Interviewer: The target is the plasmid pRiA4b Orf3-like domain-containing protein from Thermodesulfobacteriota, possibly one domain of it, and the binder is a nanobody. Every structure and every outcome discussed here is computed, not measured at the bench. Residues are numbered sequentially along each chain, not by an antibody scheme.

Target sequence: MAQVIKGVFPETKKTETKKDEKAVPSYVLRVSIAFSDPLIWRRIQVPGESTLAQLHDVIQQSMGWSDSHVHQFLVGKISYEPTMKSTVIRESKRFDEHKYKLFMLEEGMQFMFTYLYGAGEGWEHEITLEEVVLPARELKHPLIIAGERACPPETVGDIHEYQALLAASENPDSTTGNRLQDLAGHPDFDPALFDLEASQKRVSVLR

Starting nanobody, the first baseline: QVQLQESGGGLVQAGGSLRLSCAASGNTYFQYSMGWYRQAPGKEREFVAAIFVTNKKYYADSVKGRFTISRDNAKNTVYLQMNSLKPEDTAVYYCASGSGRYWGQGTQVTVSS

Predicted starting complex, target first:
């Protein structure tokens, strides 16, 4: 393999309503759990003045998770972390996620970037920048625009274990019946359900 | 735009081996999870193998023990080593990002009996 075909990064939609050259935009991001099938995803709109620490909070609330595990962001080859104790990717240059706002990272966000969350093997999220929204419309808090499916219970080890549990729950002969509901901590857990209104309420109280 | 290009497909006898490559282009700082998928004529595309940013690896049951996924981050390339090939492995093989946002054009693998 002597040659790599050069490509064009998928175009990020840019709103043509830009009216204030000094104002910081907001960003529409798609957050997907890698290799989920059917895909588990959220589309969120976040102020450009938000730090990566604040983005972490938005992702946690949009998923309905409890922020009970380590996390980090990988933007290019740079890791952004809340603490010095992240061990998931050690070769990356590491920075404090509280000191970096999204507008400072816009160029890096034009490419796909990663949010890692969980103990051990954890949950990899693929984040893509879909739209830059110019500040003619003031954004007072993050918005949940859309999403699909419930997030896996945090106590499941990784996406492949979750996919196996999901397949088993669909098998009428399975003896593992309520395993997903037990791990989720309530009998009404429905893997196909995304409650946008509840997610927005959790996100709206941030900041 | 990240562009994915598969190579290494071809015709091979049952029991043989092939190594597929998926090269990513477009930027030097892009690290991501990658998967291999395949689609036989008249069938739905199916998952084959995945490698995460953390180097964790997963395989479909139909290929476990025969196929191995690996990655060279310096070359932005993901590999699929396919051993003990069977006629039912005949398909177009695609690489894709973990969310399915980026897909290659595919490479044909044909396993003759």
């Amino acid at each position: 393999m002597a040659q790599v075909i050069k490509g064009v990064f998928p175009e990020t939609k840019k709103t043509e309503t830009k009216k204030d050259e000094k104002a910081v935009p907001s960003y529409v991001l798609r957050v997907s759990i890698a290799f989920s099938d059917p895909l588990i995803w959220r589309r969120i709109q976040v102020p450009g003045e938000s730090t990566l620490a604040q983005l972490h909070d938005v992702i946690q609330q949009s998923m309905g998770w409890s922020d009970s595990h380590v996390h980090q962001f990988l933007v290019g080859k740079i890791s952004y972390e809340p603490t010095m104790k992240s061990t998931v990717i050690r070769e990356s240059k590491r920075f404090d996620e509280h000191k970096y706002k999204l507008f400072m990272l816009e160029e890096g966000m034009q490419f796909m970037f990663t949010y890692l969350y969980g103990a051990g093997e954890g949950w990899e999220h693929e984040i893509t920048l879909e739209e830059v929204v110019l500040p003619a419309r003031e954004l007072k808090h993050p918005l949940i625009i859309a999403g699909e499916r419930a997030c896996p219970p945090e106590t499941v080890g990784d996406i492949h274990e979750y996919q196996a549990l999901l397949a088993a729950s669909e098998n009428p002969d399975s003896t593992t019946g309520n395993r997903l509901q037990d791990l989720a901590g309530h009998p009404d857990f429905d893997p196909a359900l995304f409650d946008l209104e509840a997610s927005q309420k959790r996100v709206s109280v941030l900041r | 735009q990240v562009q994915l290009q598969e190579s290494g497909g071809g015709l091979v006898q049952a029991g043989g081996s092939l190594r597929l490559s998926c090269a990513a282009s477009g930027n030097t700082y892009f690290q991501y999870s990658m998967g291999w998928y395949r689609q036989a004529p008249g069938k739905e595309r199916e998952f084959v193998a995945a490698i995460f940013v953390t180097n964790k690896k997963y395989y479909a049951d139909s290929v476990k023990g025969r196929f191995t996924i690996s990655r060279d981050n310096a070359k932005n390339t993901v590999y699929l080593q396919m051993n003990s090939l069977k006629p039912e492995d005949t398909a177009v093989y695609y690489c894709a990002s973990g969310s399915g946002r980026y897909w290659g054009q595919g490479t044909q693998v044909t396993v003759s009996s």

The first variant has proline in place of Ser99, in CDR3. How does it fare?

Designer: It is predicted to destabilize the complex, by a large margin, so the baseline stays as it is. In the baseline, Ser99 sits against the target's Glu126 and hydrogen-bonds to it through both its backbone and its side chain. With proline there, the model no longer settles on a trustworthy pose. A likely reason is that proline has no hydroxyl with which to replace the serine side chain's bond.

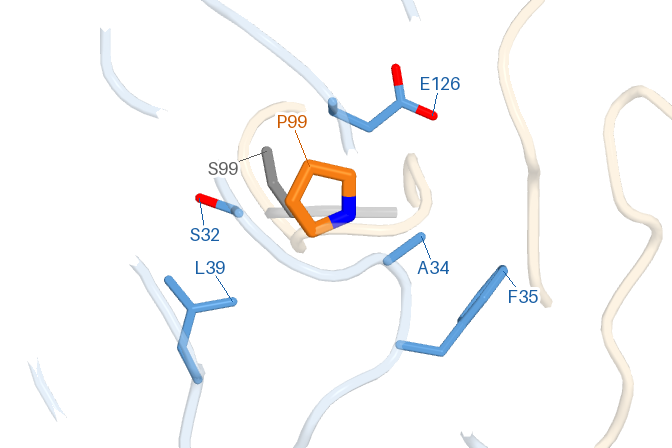
Proline in place of Ser99, near target residues Phe35, Leu39 and Glu126; the old side chain is gray, the new one orange and the target's residues blue. Here and below, any dashes link polar atoms that lie close in one sampled model; only those that persist from model to model count as bonds in the text.

Interviewer: Next is tyrosine in place of Phe52, in CDR2.

Designer: Predicted affinity rises, and this variant becomes the baseline. Phe52 lies against the target's Phe35, Glu124, Ile159 and His160. Tyr52 stays against Phe35 and Glu124 and gains a hydrogen bond to His160. The binder shifts a little, and the backbone of Val53 gives up its hydrogen bond to Glu124. Since this is a single mutation, the gain belongs to it. The inference is that tyrosine keeps the aromatic ring while adding a hydroxyl that can serve a polar neighbor.

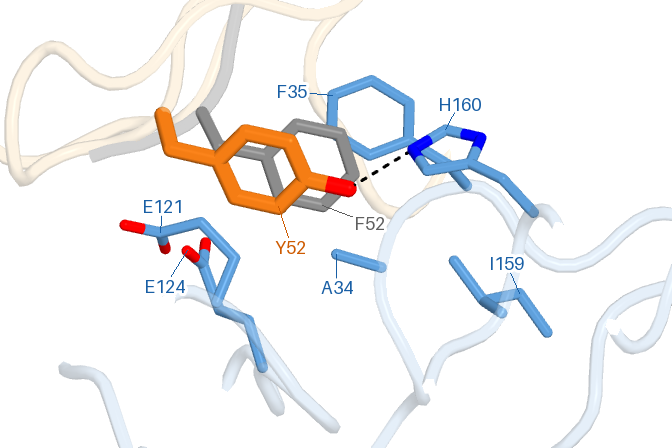
Tyrosine in place of Phe52, with target residues Phe35, Glu124, Ile159 and His160.

Interviewer: With Tyr52 now in the baseline, the next variant pairs lysine in place of Tyr32, in CDR1, with arginine in place of Tyr52.

Designer: This one is inferior by the predicted score, and the baseline holds. Tyr32 rests on the target's Met112, whereas Lys32 only grazes that area. Arg52 keeps Phe35, forms a salt bridge with Glu124 and bonds to the backbone of Glu121, but the hydrogen bond to His160 is gone. Elsewhere, the binder's Arg45 gains a salt bridge with Asp37, while the backbone of Gly98 loses its bond to Glu126. Perhaps the added charge doesn't repay the lost aromatic contacts. The two mutations can't be judged separately.

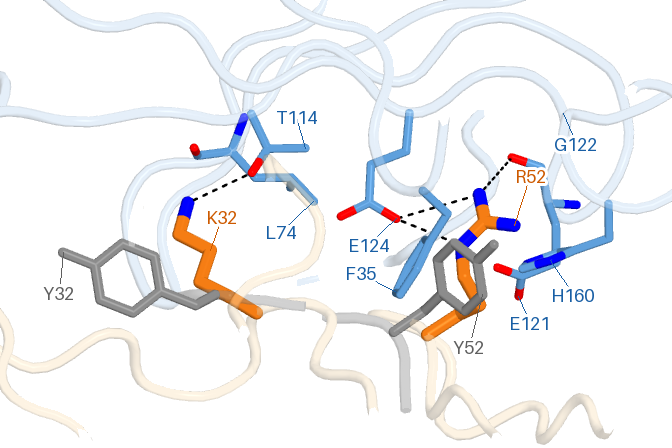
Arginine in place of Tyr52 and lysine in place of Tyr32, near target residues Phe35, Glu121, Glu124 and His160.

Interviewer: Now four mutations together: methionine in place of Lys56, in CDR2, plus alanine in place of Ser97, serine in place of Gly98 and asparagine in place of Ser99, all in CDR3.

Designer: The combination is computed to be strongly unfavorable, so nothing is carried forward. Met56 still touches Glu121, and Ala97 loses only a faint contact with Glu126. The larger changes are next door. Gly98 loses its backbone pairing with the target's Phe35, and Ser98 bonds to Glu126 through its side chain instead. Asn99 leaves Glu126 altogether, turning to Ala34, Leu39 and the backbones of Ile33 and Phe35. Losing the backbone pairing may matter, but four mutations at once leave the cause open.

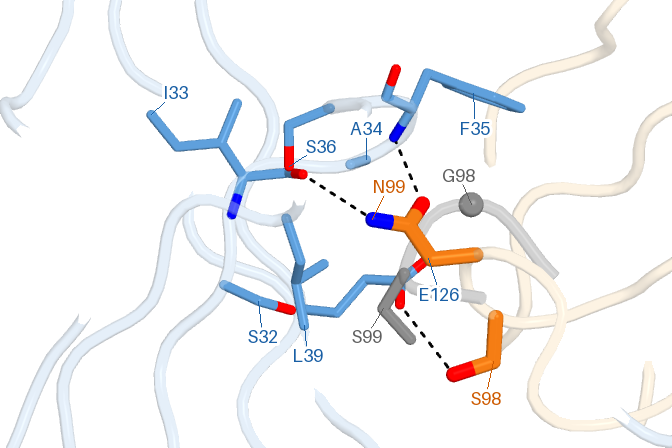
Asparagine in place of Ser99 and serine in place of Gly98, near target residues Ile33, Phe35, Leu39 and Glu126.

Interviewer: Another set of four: leucine in place of Tyr32 and phenylalanine in place of Gly35, both in CDR1, with glutamate in place of Tyr52 and proline in place of Thr54, both in CDR2.

Designer: Predicted affinity falls sharply, and the baseline is unchanged. No reliable pose emerges, so there are no new contacts to read. In the baseline, Tyr32 covers Met112, Tyr52 contacts Phe35, Glu124 and His160, and Gly35 and Thr54 have only marginal contacts. One plausible problem is charge, since Glu52 would bring a negative group to a spot where the target already has Glu124. The other three mutations could be just as much to blame.

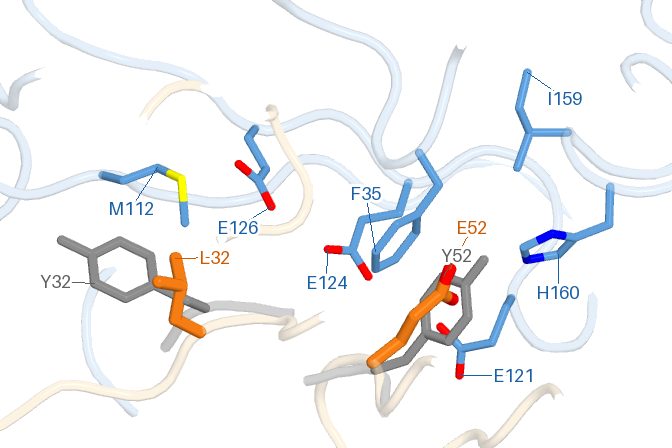
Glutamate in place of Tyr52 and leucine in place of Tyr32, laid onto the earlier design's pose, near target residues Phe35, Met112, Glu124 and His160.

Interviewer: Then isoleucine in place of Gln31, in CDR1, together with tyrosine in place of Gly100, in CDR3.

Designer: This variant is superior by the predicted score, and both mutations join Tyr52 in the baseline. Gln31 barely meets the target, while Ile31 lies against Leu74 and Lys77. Gly100 has no lasting contact, but Tyr100 covers Phe35 and Leu39 and hydrogen-bonds to the backbone of Ser36. Arg101 also moves out of the neighborhood of the target's Arg30, a like charge. The inference is that two nearly idle positions now offer nonpolar or aromatic surface. How the gain divides between them is unknown.

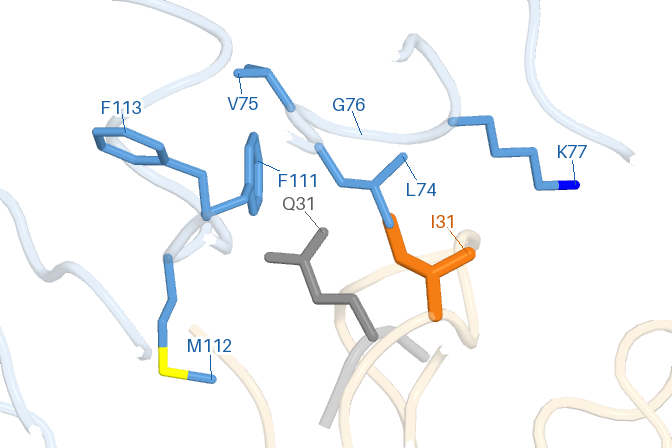
Isoleucine in place of Gln31, near target residues Leu74, Gly76, Lys77 and Met112.

Interviewer: On that baseline, the next variant has tryptophan in place of Tyr29, valine in place of Ile31 and histidine in place of Ser33, all in CDR1, and valine in place of Ala50, in CDR2.

Designer: It is predicted to destabilize the complex severely, and the baseline stands. Tyr29 loses its contact with Lys77 when it becomes tryptophan, and Val31 merely grazes Ile89 where Ile31 met Leu74 and Lys77. His33 and Val50 keep the contacts of the residues they replace: both touch Phe35, and His33 bonds to Glu124. The binder adopts a different pose. The lost CDR1 contacts seem too modest to explain so large a drop.

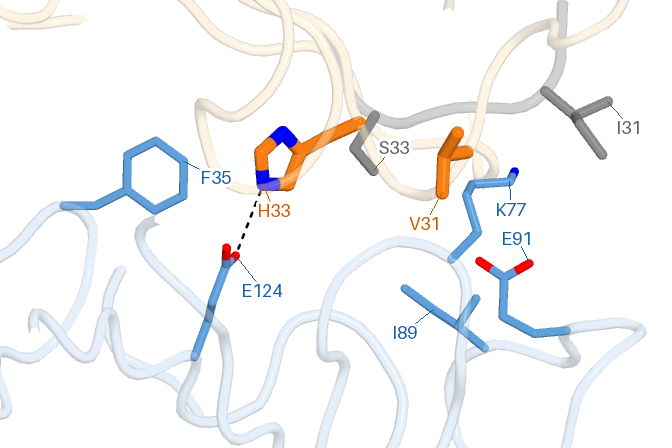
Histidine in place of Ser33 and valine in place of Ile31, with the old binder laid onto the new pose, near target residues Phe35, Lys77, Ile89 and Glu124.

Interviewer: What about arginine in place of Tyr32 combined with aspartate in place of Ser99?

Designer: The score barely moves: the predicted stability is about the same, and the baseline is kept. Arg32 leaves Met112 and forms a salt bridge with Glu126. Asp99, in turn, loses the serine's hydrogen bonds to Glu126 and leaves a negative charge close to that same residue. One reading is that the new attraction and the new repulsion roughly cancel, though neither mutation is tested alone here.

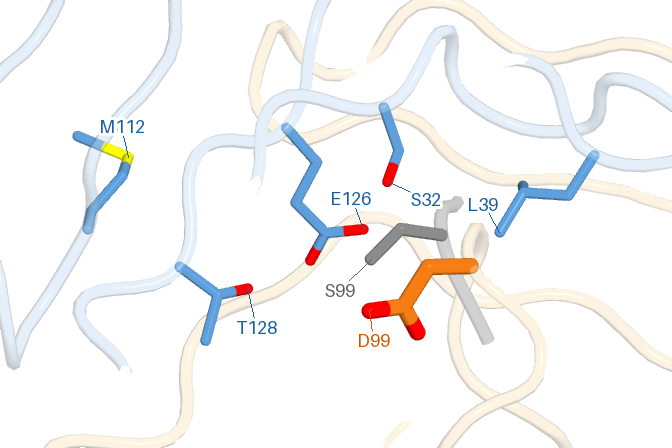
Aspartate in place of Ser99, near target residues Leu39, Met112, Glu126 and Thr128.

Interviewer: Next, histidine in place of Tyr52, with three CDR3 mutations: tyrosine in place of Ser97, threonine in place of Gly98 and tyrosine in place of Arg101.

Designer: The set is computed to be unfavorable, and the baseline remains. His52 still touches Phe35 and bonds to both Glu124 and His160. Tyr97 gains Phe111 and Met112, and Tyr101 exchanges Met112 and Thr128 for Ala2 and Leu39. Thr98, however, loses both backbone hydrogen bonds that Gly98 makes, to Phe35 and Glu126. Tyr100 also drops its contact with Phe35 and its bond to the backbone of Ser36. The new contacts apparently don't make up for these losses, but no single mutation can be singled out.

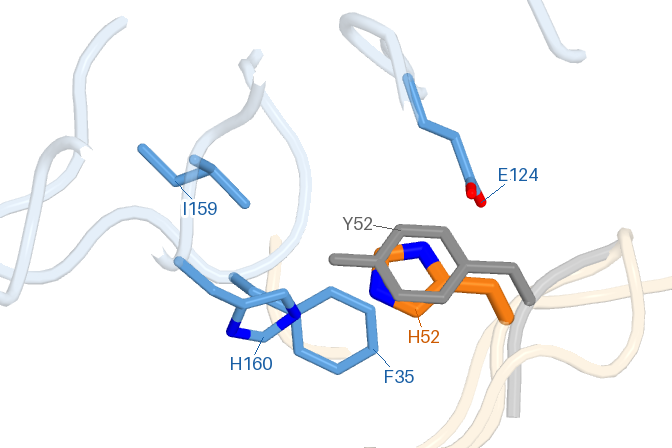
Histidine in place of Tyr52, near target residues Phe35, Glu124, Ile159 and His160.

Interviewer: Now methionine in place of Asn27, tyrosine in place of Ser33 and leucine in place of Met34, in CDR1, with glutamine in place of Tyr102, in CDR3.

Designer: Predicted affinity drops by a wide margin, so the baseline is retained. Met27 loses Phe111, and Gln102 loses Met112. Leu34 is as marginal as Met34. Tyr33 gains a good deal, reaching Ala34, Phe35, Thr114, Glu124 and Glu126, yet Tyr100 loses Leu39 and its bond to the backbone of Ser36. Perhaps the much larger side chain at position 33 disturbs its surroundings. The contacts alone don't settle it.

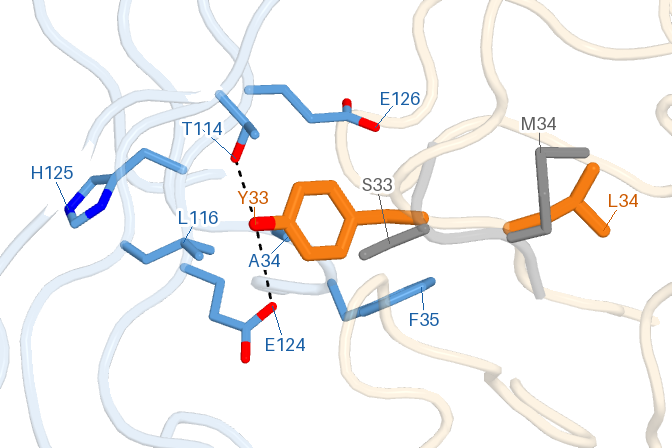
Tyrosine in place of Ser33 and leucine in place of Met34, near target residues Phe35, Thr114, Glu124 and Glu126.

Interviewer: The following variant has isoleucine in place of Tyr29, serine in place of Phe30 and alanine in place of Ser33, in CDR1, and arginine in place of Lys56, in CDR2.

Designer: It is predicted to stabilize the complex, and all four mutations enter the baseline. Ile29 gives up the contact with Lys77, and position 30 has no steady contact before or after. Ala33 keeps Phe35 but loses the serine's hydrogen bond to Glu124. Lys56 only brushes Glu121 and Asp158, whereas Arg56 forms salt bridges with both. Ile31 now rests on Met112, and Thr54 reaches Leu116. A positive side chain between two acidic residues is a sensible partial explanation, but the credit is shared among four mutations.

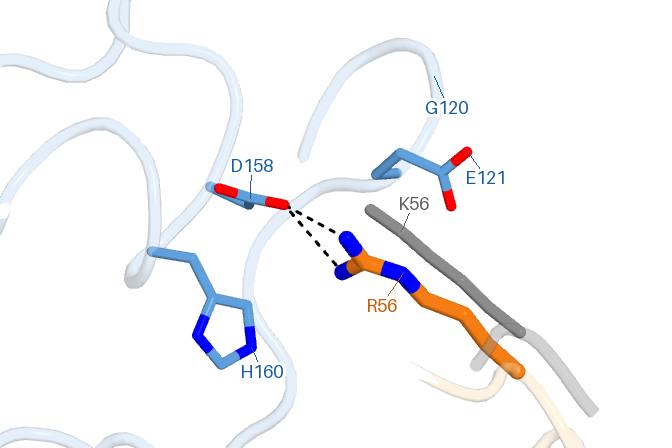
Arginine in place of Lys56, near target residues Gly120, Glu121, Asp158 and His160.

Interviewer: From there, phenylalanine in place of Ile31 and asparagine in place of Val53, in CDR2.

Designer: This pair is far inferior by the predicted score, and the baseline is untouched. Phe31 actually widens its contact, covering Gly76, Lys77 and Met112. Val53 lies against Glu124 and hydrogen-bonds to it through its backbone; Asn53 loses that bond and hardly meets the target. Thr54 also lets go of Leu116. The loss at position 53 is the more visible one, though the variant doesn't isolate it.

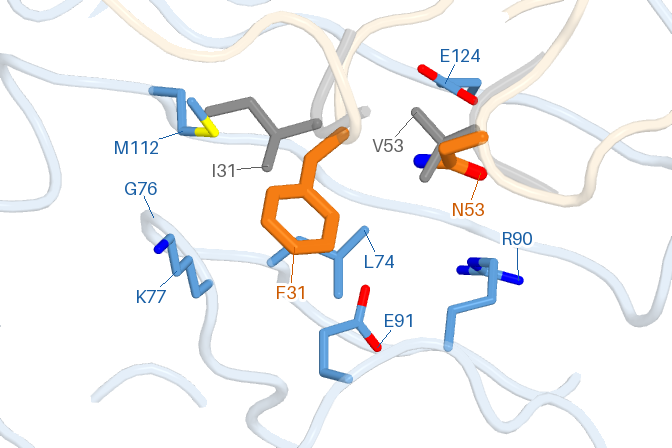
Phenylalanine in place of Ile31 and asparagine in place of Val53, with the old binder laid onto the new pose, near target residues Leu74, Lys77, Met112 and Glu124.

Interviewer: A single mutation now: leucine in place of Tyr32.

Designer: It is predicted to be essentially neutral, so the baseline keeps its tyrosine. Leu32 rests on Met112 just as Tyr32 does, while Ser99 loses some contact with Glu126. The inference is that a nonpolar side chain against methionine is enough here, and an aromatic ring isn't essential.

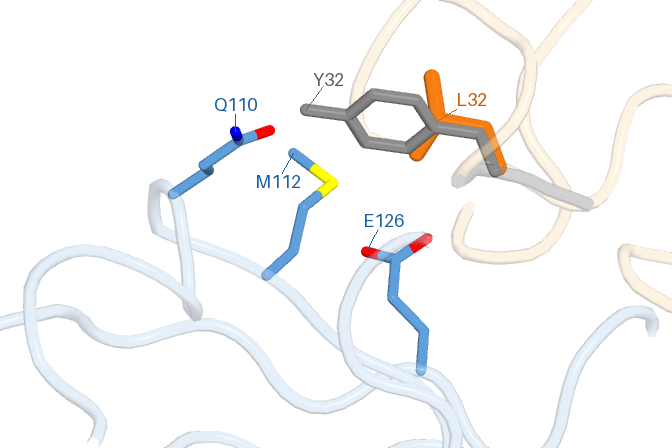
Leucine in place of Tyr32, near target residues Gln110, Met112 and Glu126.

Interviewer: Then arginine in place of Val53 with lysine in place of Gly98.

Designer: The pair is computed to be highly unfavorable, and the baseline stays. The model finds no dependable pose, so only the contacts at stake are known: Val53 with Glu124, and the backbone pairing of Gly98 with Phe35. Both new side chains are much larger than the ones they replace, which may be hard to accommodate. Which of them does more harm is unclear.

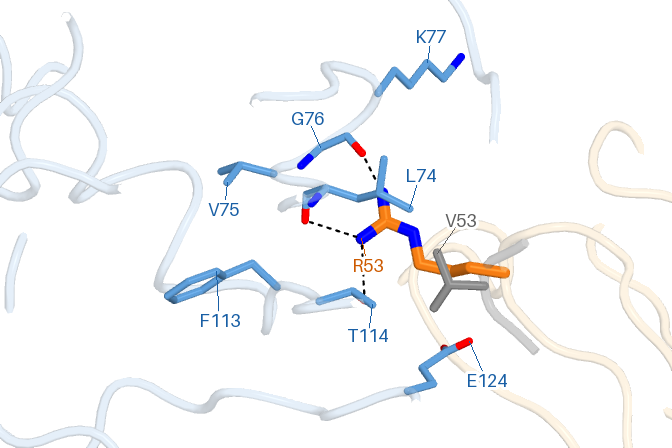
Arginine in place of Val53, near target residues Leu74, Lys77, Thr114 and Glu124.

Interviewer: And glutamine in place of Asn27, tyrosine in place of Ala33, methionine in place of Tyr52 and serine in place of Val53?

Designer: Predicted affinity falls steeply, and the baseline is not replaced. Gln27 loses the asparagine's hydrogen bond to the backbone of Gln110. Tyr33 again touches many residues, from Ala34 to Glu126. Met52 keeps Phe35 and Glu124 but, lacking a hydroxyl, can't replace tyrosine's bond to His160. Ser53 keeps the backbone bond to Glu124 and adds one from its side chain, yet loses the packing. Ile31 also comes away from Met112. The share of each mutation is unknown.

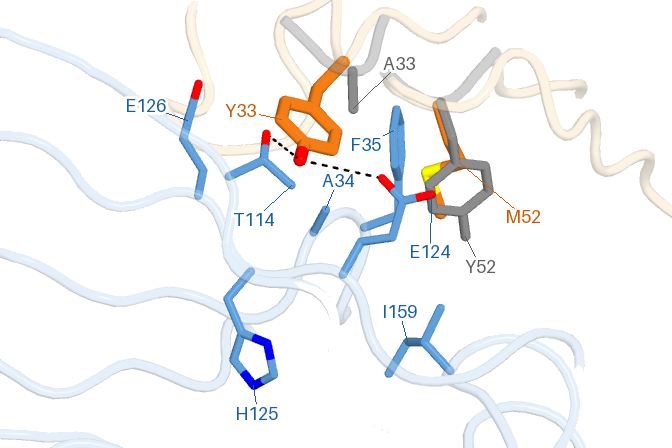
Tyrosine in place of Ala33 and methionine in place of Tyr52, near target residues Phe35, Thr114, Glu124 and Glu126.

Interviewer: Which design stands at the end?

Designer: The best is the baseline carrying Ile29, Ser30, Ile31, Ala33, Tyr52, Arg56 and Tyr100. It is predicted to be far superior to the starting nanobody, with a confidently modelled interface.

Final nanobody: QVQLQESGGGLVQAGGSLRLSCAASGNTISIYAMGWYRQAPGKEREFVAAIYVTNRKYYADSVKGRFTISRDNAKNTVYLQMNSLKPEDTAVYYCASGSYRYWGQGTQVTVSS

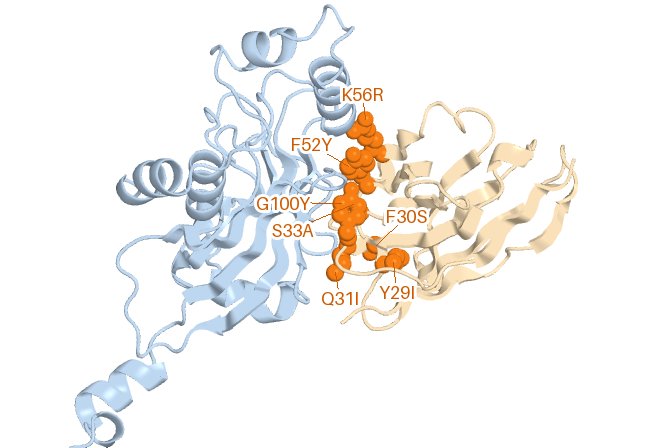
The whole final complex, with the target pale blue, the binder pale orange and the side chains that differ from the start shown as orange spheres.

Interviewer: So what does this target want from a binder?

Designer: The predictions favor a mostly nonpolar and aromatic surface around the target's Phe35 and Met112, with polar or charged groups placed to meet its acidic residues.

The clearest position is 52, where tyrosine beats phenylalanine on its own. Arginine, glutamate, histidine and methionine there all appear in losing variants, though always with other mutations. Position 99 favors serine beside Glu126: proline alone is predicted to be very harmful, and aspartate is tolerated only in a variant that also puts arginine at 32. Position 32 is more forgiving, since leucine alone matches tyrosine.

The remaining lessons are less certain, because the mutations came in groups. Position 53 favors valine against Glu124; asparagine, arginine and serine all sit in variants that fall sharply. Position 98 favors glycine, whose backbone pairs with Phe35; serine, threonine and lysine all occur in losing sets. Position 33 seems to want something small, such as alanine, because histidine and tyrosine appear only in poor variants, however many contacts tyrosine makes. Isoleucine at 31 and tyrosine at 100 arrive together in an improvement, and arginine at 56 suits Glu121 and Asp158.

What to avoid, then, is proline at 99, a negative charge at 52 near Glu124, and bulk at 33 or 98. A longer list of contacts isn't a reliable guide either: several variants gain contacts and are still predicted to bind less well.